Fitting an antibody to a bacterial YlxR domain

The starting design was an antibody Fv, a heavy and a light variable domain, modelled against a bacterial YlxR domain-containing protein. All structures and binding effects described here were predicted by computer, and none was measured in a laboratory.

Target sequence: MAQKLHQPIRMCVVCRERFAQVGLLRLQCRNGKLEPYGKEGRSFYMCRSCIEHKKTPGQLSRQCKSGATVELMNRLKEIIVNDG

Starting design: VH: EVQLQQSGPELVQPGASVKISCKTSGYDFLFREIHWVKQSHGKSLEWIGGIWVLRDTTSYKQSFKDKATLTVDKSSSTAYMELNSLTSEDSAVYYCATSFFAYWGQGTLVTVSA VL: DILLTQSPAILSVSPGERVSFSCRASQSVDRSLHWFQQRINGSPRLLIEYVDDLESGIPSRFSGSGSGTDFTLTINSVESEDIADYYCQQRSGDLRTFGSGTKLEIK

Binder residues carry H: or L: for the heavy or light chain, and target residues have no prefix. Numbering runs sequentially along each chain and follows no antibody scheme.

The heavy chain lay across two target helices, one spanning R48 to E52 and the other bearing K77, I80 and V81. H:F100 in CDR-H3 packed against S49, C50, E52 and H53. The light chain offered acidic side chains to R18, K54 and K55, while L:Y50 rested on C15 and E17. Each mutant was made from, and compared with, the best design so far, called the working design.

The first swap, H:D56->G, changed a CDR-H2 aspartate that had no steady contact with the target. This mutant's predicted binding was on par with that of the working design. Glycine made no contact either, so there was probably little to gain or lose.

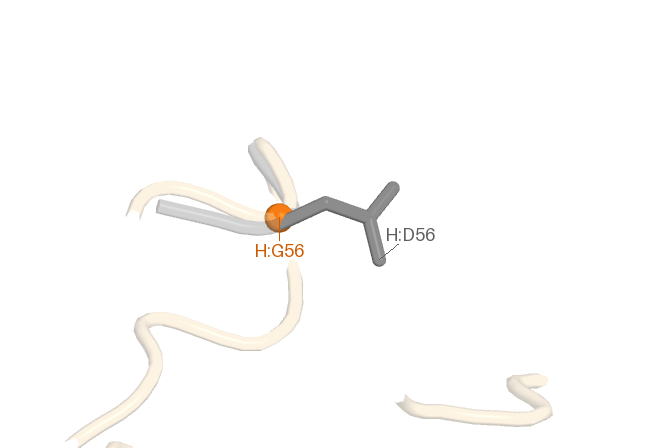
H:D56->G, with the old side chain in gray and the new in orange, and no target residue (blue in these close-ups) near enough to draw. These views use one predicted model apiece and draw its polar contacts as dashes; the text follows the consensus of the predictions, so the two can differ.

L:D30->E lengthened a CDR-L1 acid that formed a salt bridge with R18. Introducing it left the computed affinity about unchanged. The glutamate only grazed R18, suggesting that this bridge contributed little.

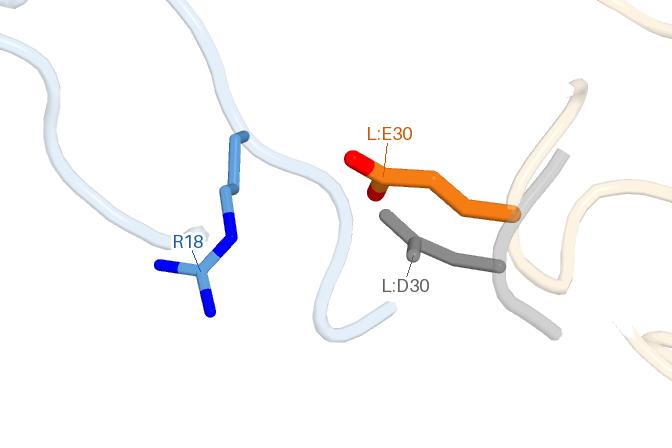
L:D30->E beside target R18.

L:D53->Q replaced the CDR-L2 aspartate that was salt-bridged to K55. The prediction was a probable impairment. Glutamine still hydrogen-bonded to K55, but a neutral amide apparently could not stand in for the charge. L:Y50 also lost its hydrogen bond to E17, although some new packing appeared elsewhere.

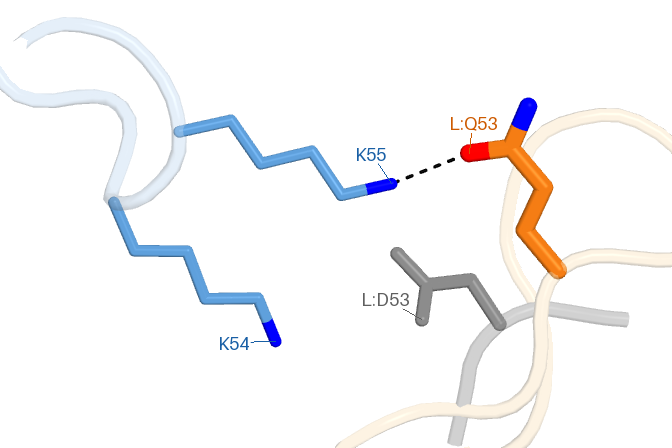
L:D53->Q with target K54 and K55.

H:W52->D put an acid in place of the CDR-H2 tryptophan that packed on R48. Modelled binding was comparable to that of the working design. The aspartate found no steady partner, while H:R55 lost its bond to V81 and sat near the like-charged R48. The contacts do not explain why these losses were tolerated.

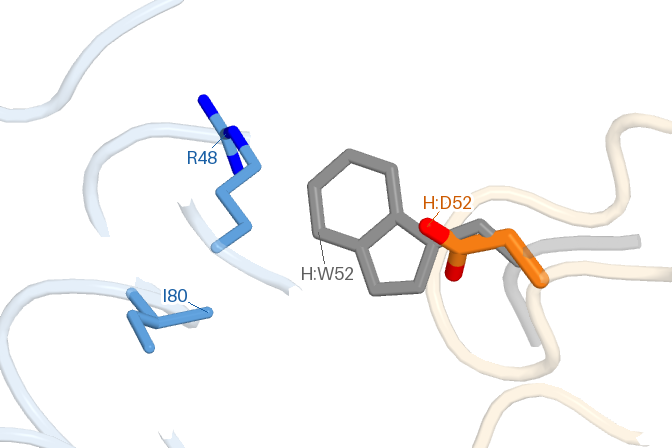
H:W52->D with target R48 and I80.

H:L54->M altered a CDR-H2 leucine that rested on I80. The swap made no clear difference to predicted affinity. Methionine reached both I80 and V81, but H:R55 lost its hydrogen bond to the I80 backbone, perhaps cancelling the gain.

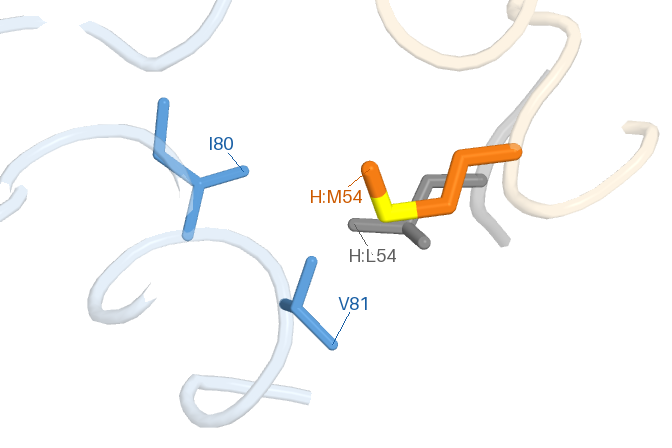
H:L54->M with target I80 and V81.

Next door, H:R55->V removed an arginine that hydrogen-bonded to the backbone of I80, V81 and D83. The computed result was a likely loss of binding. Valine made no steady contact. Carbonyls at the end of a helix welcome a long, positively charged donor, a role that a short hydrocarbon cannot fill, which probably explains the result.

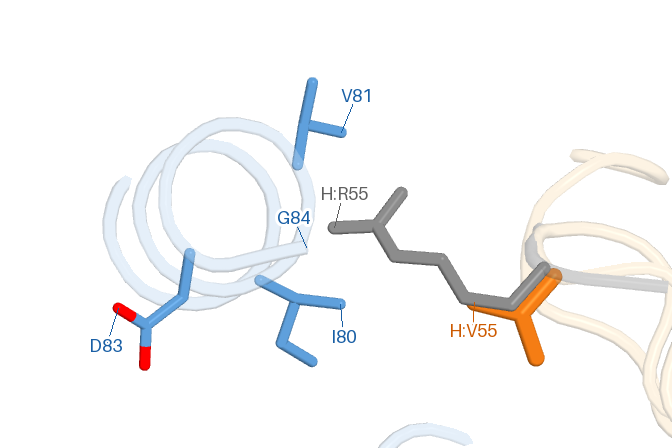
H:R55->V with target I80, V81, D83 and G84.

H:Y27->F took the hydroxyl off a CDR-H1 tyrosine that packed on E52. This mutant was expected to bind about as well as the working design. Phenylalanine lost steady contact with the target, while H:W52 gained packing on I80. The tyrosine's contact seemed dispensable at this stage.

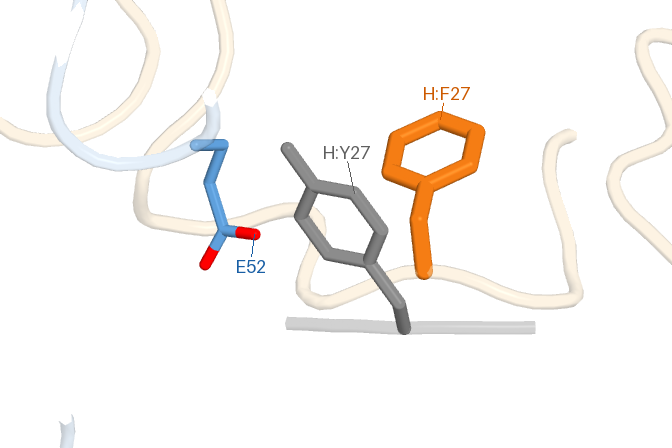
H:Y27->F near target E52.

H:E33->N changed the CDR-H1 glutamate that formed a salt bridge with R48 and a hydrogen bond with S49. Introducing it sharply decreased the predicted affinity. Asparagine held only a backbone hydrogen bond to E52. Being shorter and neutral, it presumably could not replace the carboxylate at the start of this helix.

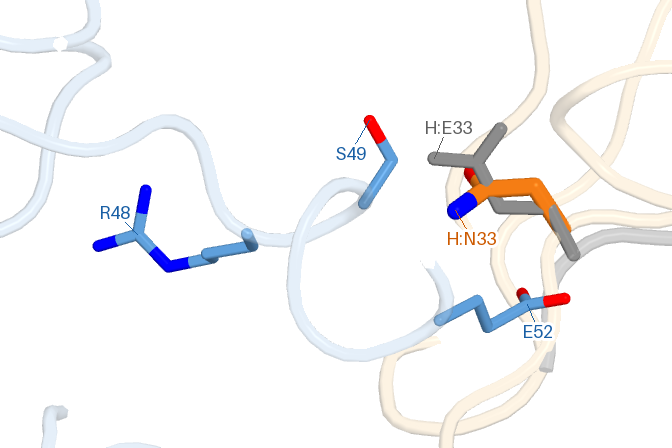
H:E33->N with target R48, S49 and E52.

H:S99->G removed the side chain of a CDR-H3 serine that hydrogen-bonded to E52 through both its hydroxyl and its backbone. The prediction was a probable improvement, and the mutant became the working design. Glycine touched E52 only lightly, but the backbone of H:E33 gained a hydrogen bond to it, even with the two acids close together. Removing the serine may have let E52 settle more comfortably between the loops.

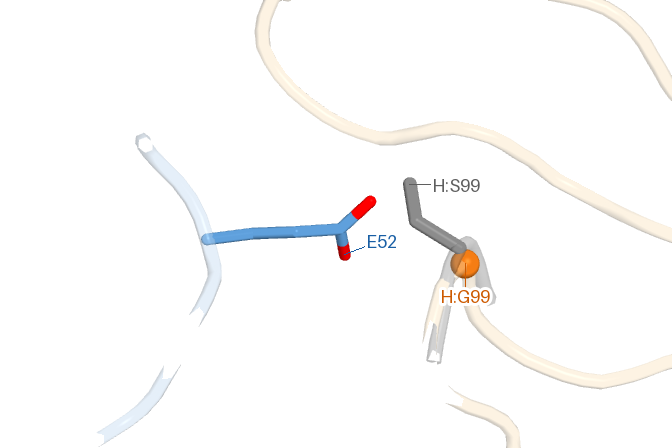
H:S99->G beside target E52.

H:D56->G was then tried on this new background, where the aspartate still had no steady partner. Predicted binding again matched that of the working design. Glycine also stayed clear of the target, and the swap was not kept.

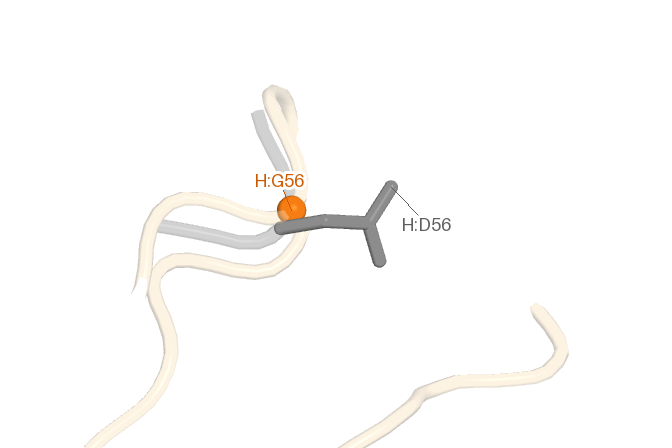
H:D56->G in the updated design, with no target residue close enough to draw.

H:F31->I replaced the CDR-H1 phenylalanine that packed against I51, K77, I80 and V81. The swap greatly reduced the computed affinity. Isoleucine kept I51 and K77 but missed I80 and V81, and H:R55 lost its bond to the I80 backbone. Hydrophobicity alone seemed insufficient, since spanning both helices probably required the ring's reach.

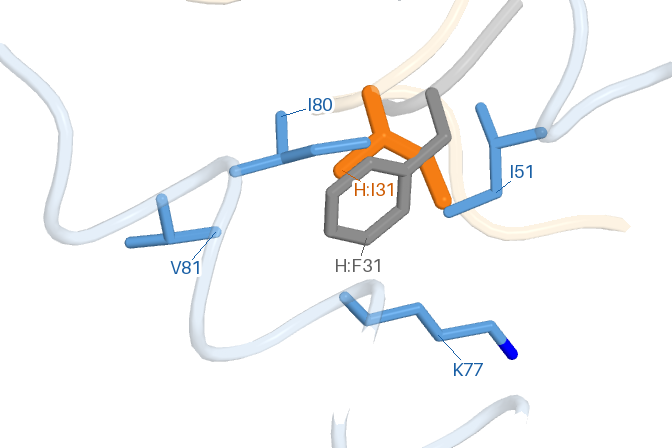
H:F31->I with target I51, K77, I80 and V81.

H:D28->V changed a CDR-H1 aspartate that, in the working design, formed a salt bridge with K77. The model indicated a probable impairment, and a large one. Valine made no steady contact, so the likely cause was leaving the lysine without its acidic partner.

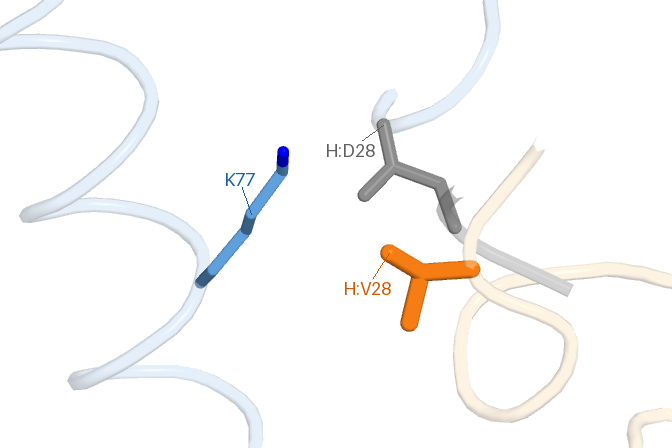
H:D28->V near target K77.

L:D53->T returned to the aspartate paired with K55. This mutant's predicted binding was far weaker than that of the working design. Threonine scarcely reached K55, and a new salt bridge from L:D94 to R48 did not compensate. Together with the glutamine result, this pointed to a need for negative charge here.

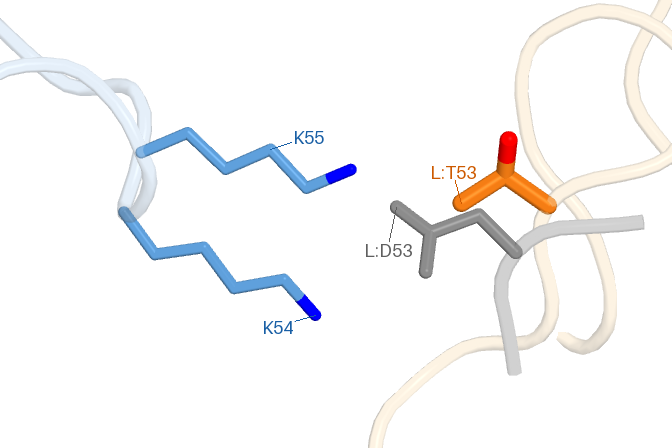
L:D53->T with target K54 and K55.

H:R32->L replaced a CDR-H1 arginine that both packed on E52 and formed a salt bridge with it. Introducing leucine increased the predicted affinity, and this mutant became the working design. Leucine kept the packing, while H:Y27 gained packing on E52 and a hydrogen bond to the I51 backbone. An exposed salt bridge can be worth little against competing water, and the smaller side chain may have let the tyrosine move closer.

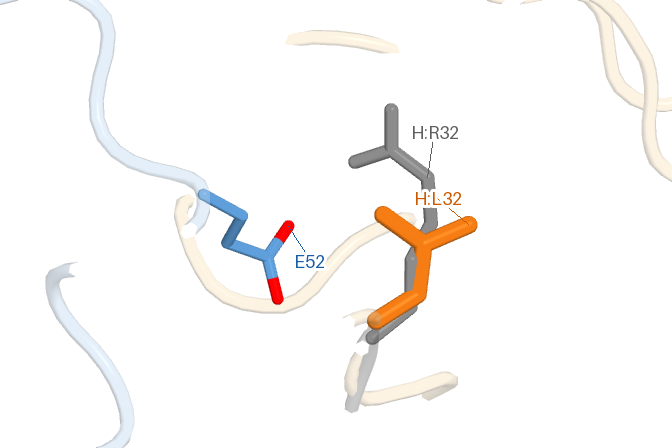
H:R32->L beside target E52.

H:E33->M revisited the glutamate, which by then hydrogen-bonded to S49 and, through its backbone, to E52, but no longer bridged to R48. The computed outcome was a probable severe impairment. Methionine kept only the backbone bond, and a new hydrogen bond from H:T98 to E52 did not make up the difference. Both replacements at this position lost the S49 bond and the negative charge, so length alone was apparently not enough.

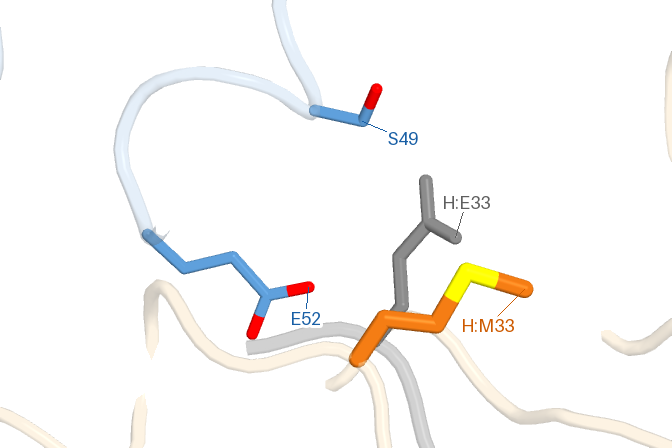
H:E33->M with target S49 and E52.

The best design overall carried H:S99->G and H:R32->L. It was predicted to bind far better than the starting design, with a confidently modelled interface in which H:G99 made a backbone hydrogen bond to E52.

Final design: VH: EVQLQQSGPELVQPGASVKISCKTSGYDFLFLEIHWVKQSHGKSLEWIGGIWVLRDTTSYKQSFKDKATLTVDKSSSTAYMELNSLTSEDSAVYYCATGFFAYWGQGTLVTVSA VL: DILLTQSPAILSVSPGERVSFSCRASQSVDRSLHWFQQRINGSPRLLIEYVDDLESGIPSRFSGSGSGTDFTLTINSVESEDIADYYCQQRSGDLRTFGSGTKLEIK

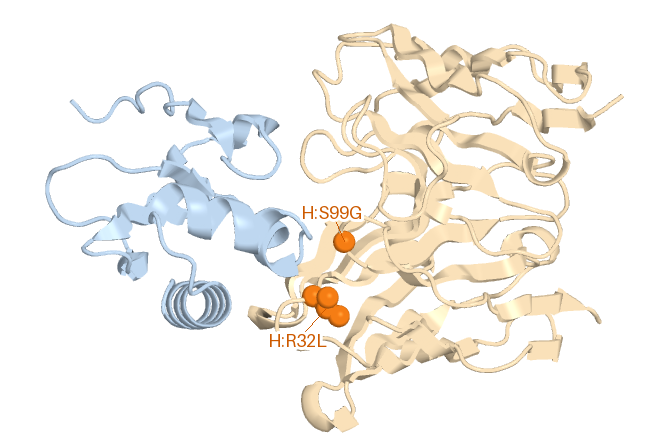
The final complex, with the target in pale blue, the binder in pale orange and the side chains that differ from the start as orange spheres.

For this target, the predictions favor a large aromatic at H:31 spanning I51, K77, I80 and V81, with arginine at H:55 bonding to the backbone at the end of the helix. They favor glutamate at H:33 for S49, and aspartates at H:28 for K77 and L:53 for K55. Around E52, they prefer close packing and backbone hydrogen bonds, with leucine at H:32 and glycine at H:99, over the original polar side chains. H:F100 and L:Y50 also lined the interface but were never varied, while H:27, H:52, H:54, H:56 and L:30 tolerated the swaps tried. The changes to avoid, by these predictions, are neutralizing the acids at H:28, H:33 and L:53, shrinking H:F31, and removing the hydrogen-bond donors of H:R55.